The target is a Rha family transcriptional regulator.

Target sequence: MSTHLPSNDAILHPDYLVDMKYITTLTGMTDKWFYALIKREKFPRPIKFGRASRWRLKDIESWIETKTN

Starting minibinder: SPEEEAAELKARLEELVRMAKGVPPGRLKMAILLMSFLAEEMHEDIMRDLREGSPRARRRARRGIRELRRRLRELRGYVEQGLEEAAAAQ

All structures and binding outcomes here are computed predictions, not measurements.

## Variant 1: A31→R/L38→V

In the binder's second helix, A31 rested against target L26, and L38 against target M29. The double mutant was a far better predicted binder and became the working design. R31 kept the L26 contact, while V38 reached target T27 and W33 as well as M29. The compact valine may have suited this largely nonpolar patch, but neither mutation was tested alone, so the credit could not be divided.

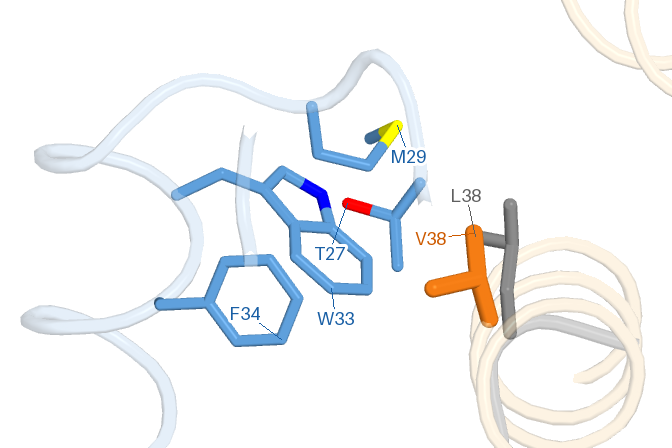
L38→V beside target T27, M29, W33 and F34, with the old side chain gray, the new one orange and target residues blue. Here and below, any dashes link polar atoms that lie close in one sampled model; the text follows the consensus of the predictions, so the two can differ.

## Variant 2: E41→S

Farther along helix 2, E41 lay against target W33 and L37 and formed salt bridges with target K42 and K67. Serine made a poorer predicted binder and was dropped. It touched only W33, and the binder shifted on the target. So short a side chain may have left this end of the helix less well supported.

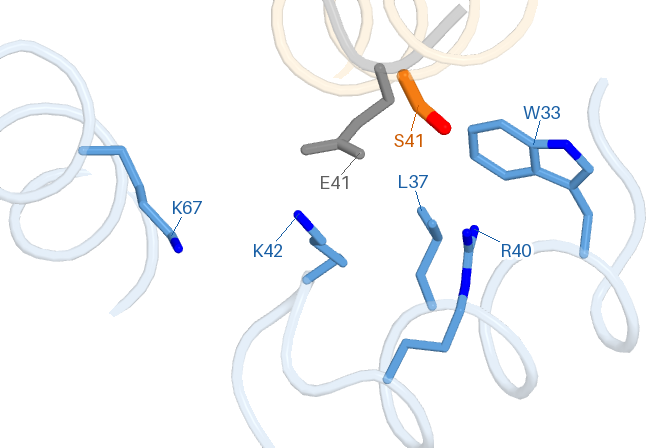
E41→S with target W33, L37, R40, K42 and K67.

## Variant 3: G26→S

G26, in the binder loop before helix 2, only grazed target L12. The variant was a poorer predicted binder, so glycine stayed. Serine brushed target D9 and A10, and binder E85 came near the like-charged D9. That repulsion, or the loss of glycine's backbone freedom, could have been the cost.

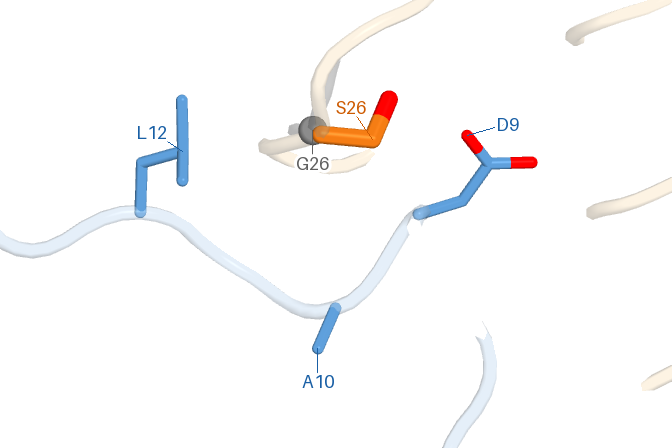
G26→S near target D9, A10 and L12.

## Variant 4: R27→W

At the start of helix 2, R27 donated a hydrogen bond to the backbone of target P6. Tryptophan gave neither a better nor a poorer predicted binder and was not kept. It packed against target L5, P6 and Y22 and made a backbone hydrogen bond with target N8, apparently an even trade.

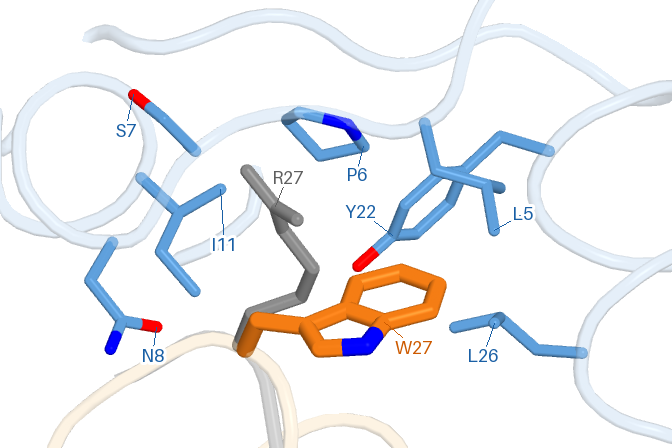
R27→W among target L5, P6, N8 and Y22.

## Variant 5: E41→W

Tryptophan replaced the binder glutamate that lay across target W33 and L37 and paired with target K42 and K67. The result, a far poorer predicted binder, was discarded. W41 touched all four residues but could form no salt bridges, and binder E44 also lost its bridge to K42. A rigid, bulky ring probably fitted badly beside these lysines.

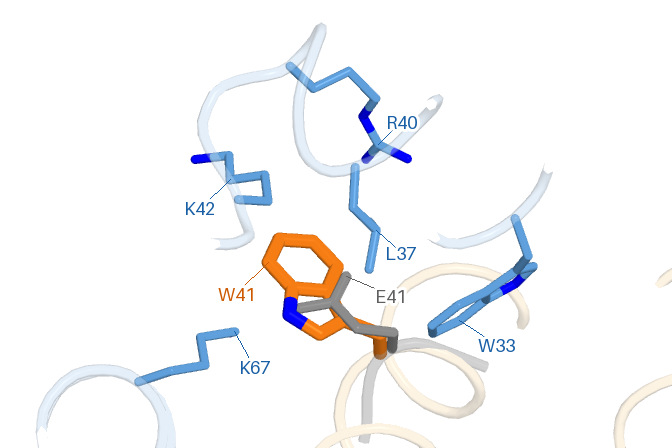
E41→W with target W33, L37, R40, K42 and K67.

## Variant 6: F37→L

Midway along helix 2, binder F37 contacted target L37, F43, I64 and K67. With leucine the design was a poorer predicted binder, and phenylalanine remained. The new side chain reached only F43 and I64, and the binder moved. A branched side chain may have sat less comfortably here than a flat ring.

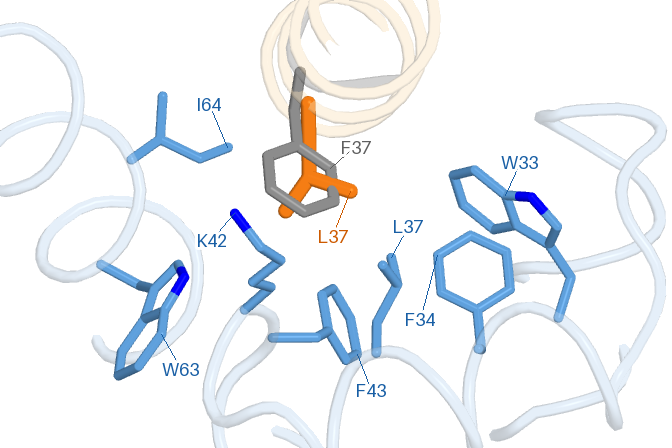
Binder F37→L facing target L37, F43, W63 and I64.

## Variant 7: M35→R

M35, also in helix 2, made only glancing contact with target L26. Arginine produced a better predicted binder and entered the working design. R35 hydrogen-bonded to the backbone of L26 and leaned on target T27, while binder R27 and M30 also settled against L26. A long hydrogen-bond donor likely turned a nearly idle position into an anchor.

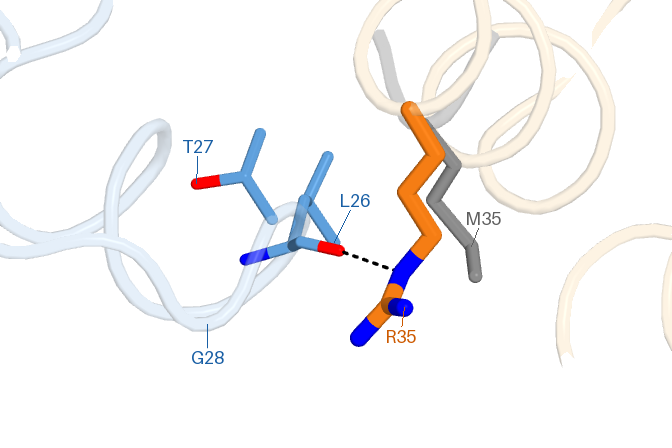
M35→R beside target L26, T27 and G28.

## Variant 8: F37→Y/E41→R

Binder F37 now touched target L37, F43, W63, I64 and K67, and binder E41 still bridged target K42 and K67. Changing both gave a comparable predicted binder, and neither mutation was retained. Y37 hydrogen-bonded to W63 and the K42 backbone, whereas R41 kept the packing of glutamate but put a positive charge beside K42. Gains and losses may have balanced, or each may have mattered little.

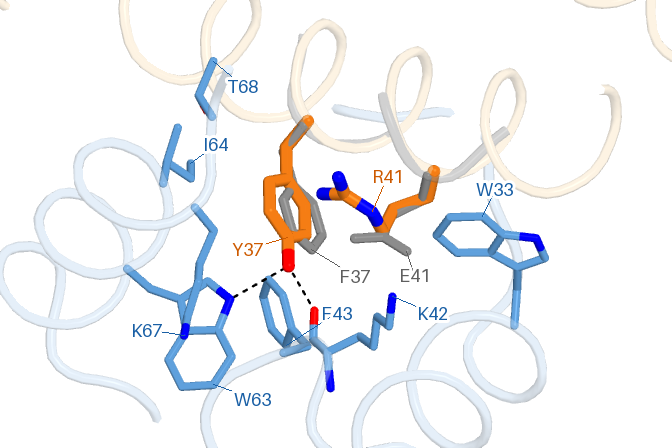
F37→Y/E41→R with target W33, K42, F43, W63, I64 and K67.

## Variant 9: E41→Q

Besides its two salt bridges, binder E41 packed against target W33, L37 and K42. Its neutral counterpart, glutamine, was about as good a predicted binder, and the working design kept glutamate. Q41 touched only W33, which suggested that the bridges were dispensable. Serine had been left with the same lone contact, so the difference between them may have lain in length, and in the shift of the binder seen with serine.

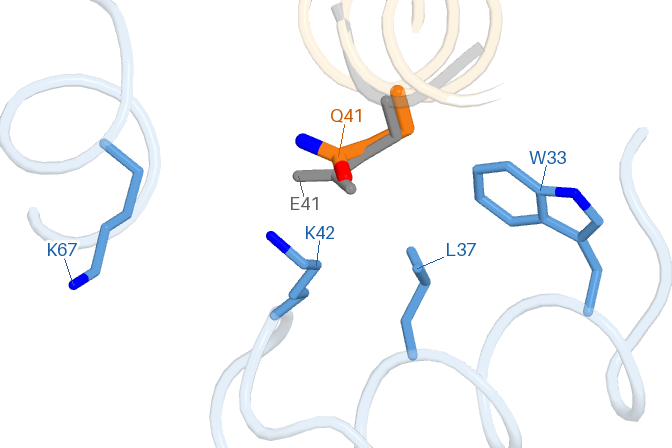
E41→Q near target W33, L37, K42 and K67.

## Variant 10: F37→Y

This mutation added a hydroxyl to the binder ring lying among target L37, F43, W63, I64 and K67. Predicted binding was essentially unchanged, and tyrosine was not adopted. Y37 again hydrogen-bonded to W63 and the backbone of target K42. Such bonds may only have repaid the cost of taking the hydroxyl out of water.

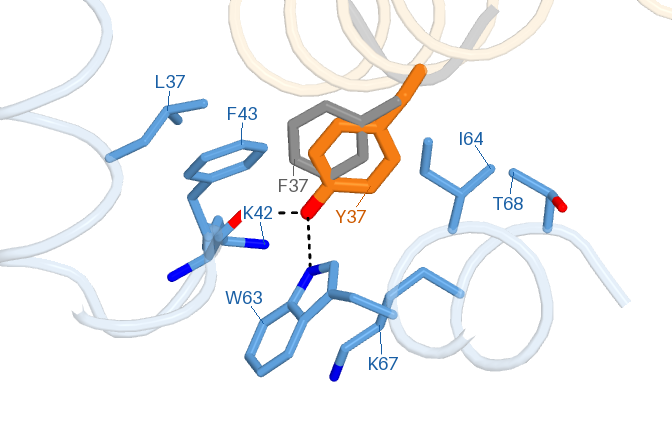
F37→Y among target L37, K42, F43, W63, I64 and K67.

## Variant 11: F37→A

Alanine removed the same ring from its place against target L37, F43, W63, I64 and K67. This was a better predicted binder and became the working design. A37 still touched the last three, and other binder residues gained contacts: V38 with target F34, and E40 with target K67. The hydrogen bond from binder R31 moved from the backbone of target L26 to that of T25. Losing the ring plausibly let the whole helix seat more snugly.

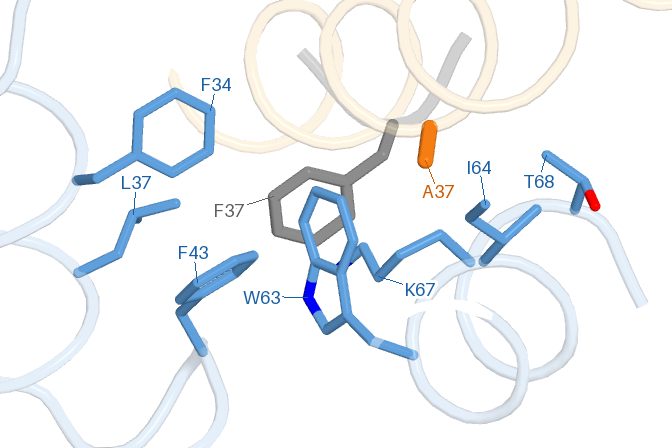
F37→A with target F34, L37, F43, W63, I64 and K67.

## Variant 12: E41→Q

In the new working design, E41 formed salt bridges with three target residues, R40, K42 and K67. Glutamine again yielded an equivalent predicted binder and was set aside. Q41 lay on target W33 and L37 and hydrogen-bonded to K67, while binder E44 lost its bridge to K42. Reach and polarity seemed to count for more here than charge.

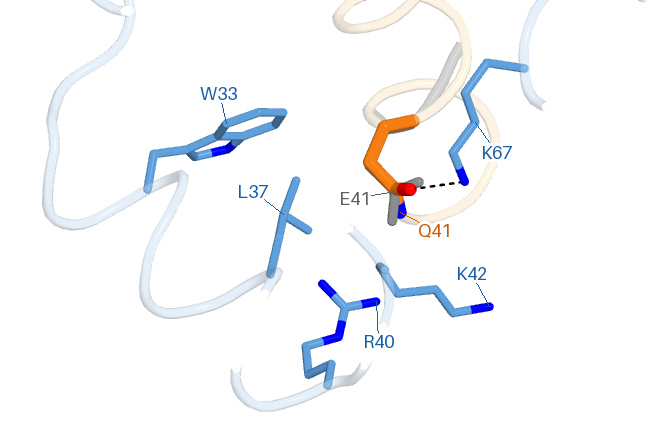
E41→Q beside target W33, L37, R40, K42 and K67.

## Variant 13: R31→M

Binder R31 rested on target L26 and hydrogen-bonded to the backbone of target T25. The methionine variant was much the same as a predicted binder, so arginine stayed. M31 preserved the L26 packing without the hydrogen bond, implying that the bond added little.

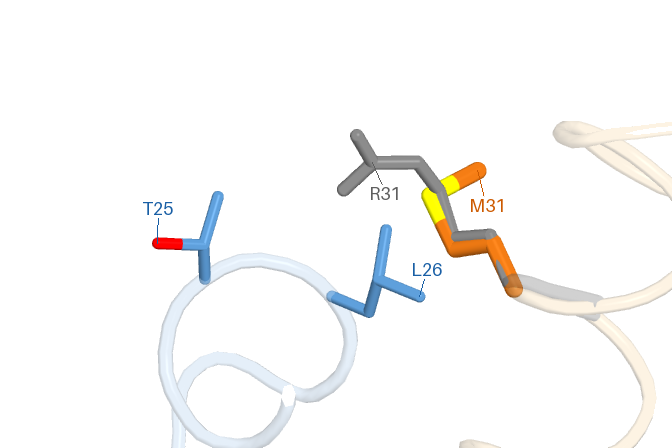
R31→M next to target T25 and L26.

## Variant 14: L34→Q

L34 of helix 2 nestled among target L26, T27, I60 and I64. Glutamine gave a poorer predicted binder and was rejected. Q34 kept all but T27 and gained a hydrogen bond to target Y22, but binder M30, R31 and V38 each lost a contact. Burying a polar amide in this hydrophobic patch probably cost more than the new bond returned.

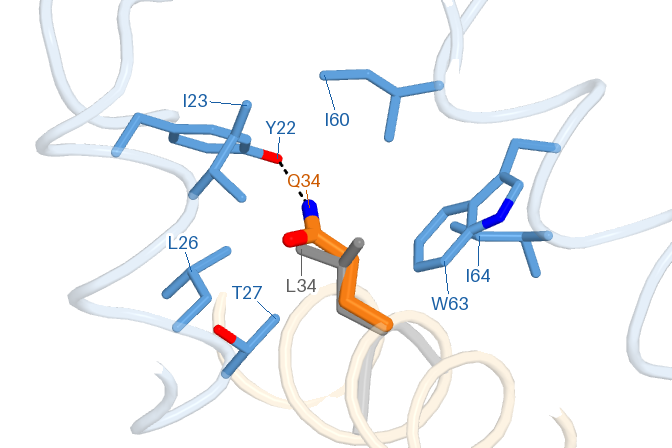
L34→Q among target Y22, L26, T27, I60 and I64.

## Variant 15: V17→A/A37→I

V17, in the binder's first helix, scarcely reached target T68, while binder A37 sat against target W63, I64 and K67. The pair made a far poorer predicted binder and was not carried forward. A17 had no stable contact, and binder I37, E40 and E41 all lost their packing against K67. Isoleucine may have wedged the helix away, though a cost from V17→A could not be excluded.

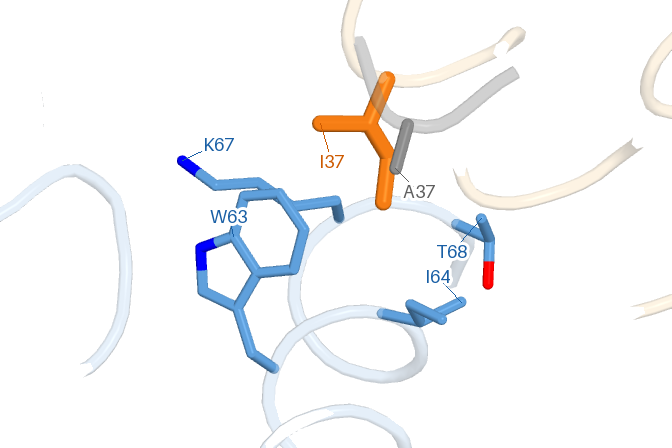
A37→I with target W63, I64, K67 and T68.

## Variant 16: R71→Y

From the binder's third helix, R71 hydrogen-bonded to the backbone of target T27 and touched target M29. Tyrosine left predicted binding about level, and the working design was unaltered. Y71 reproduced both interactions, which likely explained the tie.

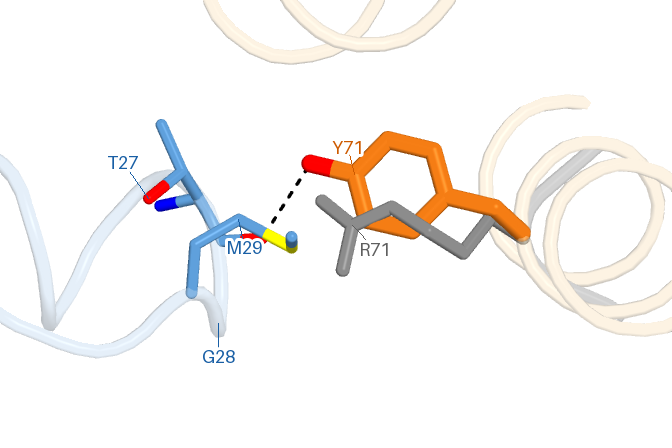
R71→Y beside target T27, G28 and M29.

## Variant 17: R27→E

By this stage binder R27 lay against target L26. Reversing its charge gave a similar predicted binder, and arginine was retained. E27 also lay against L26, and binder V17 picked up target T68. As with tryptophan earlier, the position appeared tolerant of very different chemistry.

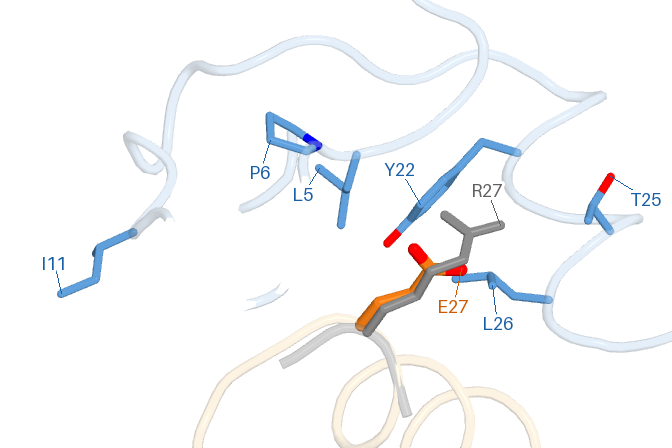
R27→E near target L5, P6, Y22, T25 and L26.

## Variant 18: A37→I/M42→Y

Binder A37 contacted target W63, I64 and K67, and M42, later in helix 2, skimmed target W33. This variant was a far poorer predicted binder and was abandoned. I37 touched target F43 and I64, while Y42 only grazed target M29. The binder shifted, its L34 losing target I64 and its V38 losing target F34. Isoleucine at position 37, shared with variant 15, was the likelier cause, although it was never tested alone.

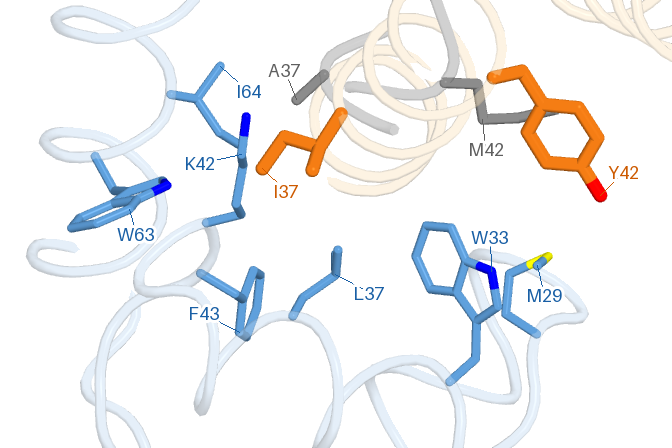
A37→I/M42→Y with target M29, W33, F43, W63 and I64.

## The final design

The best design was variant 11, carrying A31→R/M35→R/F37→A/L38→V. It was a far better predicted binder than the starting design, with a confidently modelled interface.

Final sequence: SPEEEAAELKARLEELVRMAKGVPPGRLKMRILLRSAVAEEMHEDIMRDLREGSPRARRRARRGIRELRRRLRELRGYVEQGLEEAAAAQ

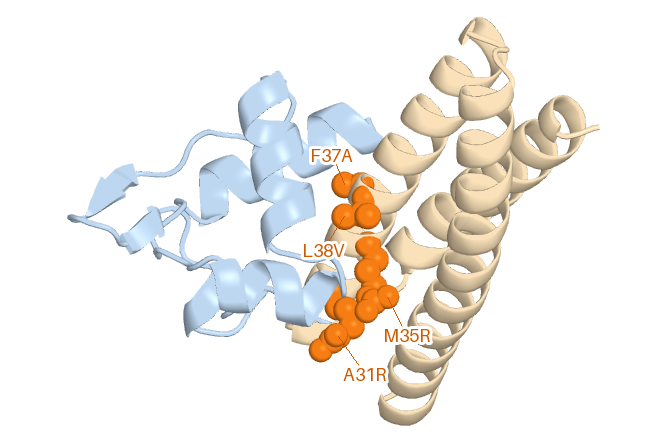
The final complex, with the target pale blue, the binder pale orange and side chains that differ from the start as orange spheres.

The predictions favored an interface carried by binder helix 2, with a nonpolar centre of modest bulk. Binder L34 met target L26, T27, I60 and I64, a small A37 faced target W63, I64 and K67, and V38, introduced together with R31, covered target T27, M29, W33 and F34.

Around that centre, they favored arginine at binder position 35, bonding to the backbone of target L26, and a long, flexible, polar side chain at position 41, facing target R40, K42 and K67 but not necessarily charged. Binder positions 27, 31 and 71 tolerated the replacements tried.

The changes to avoid in the binder, by these predictions, were a polar amide at 34, serine or tryptophan at 41, serine in place of the loop glycine at 26, and leucine or probably isoleucine at 37.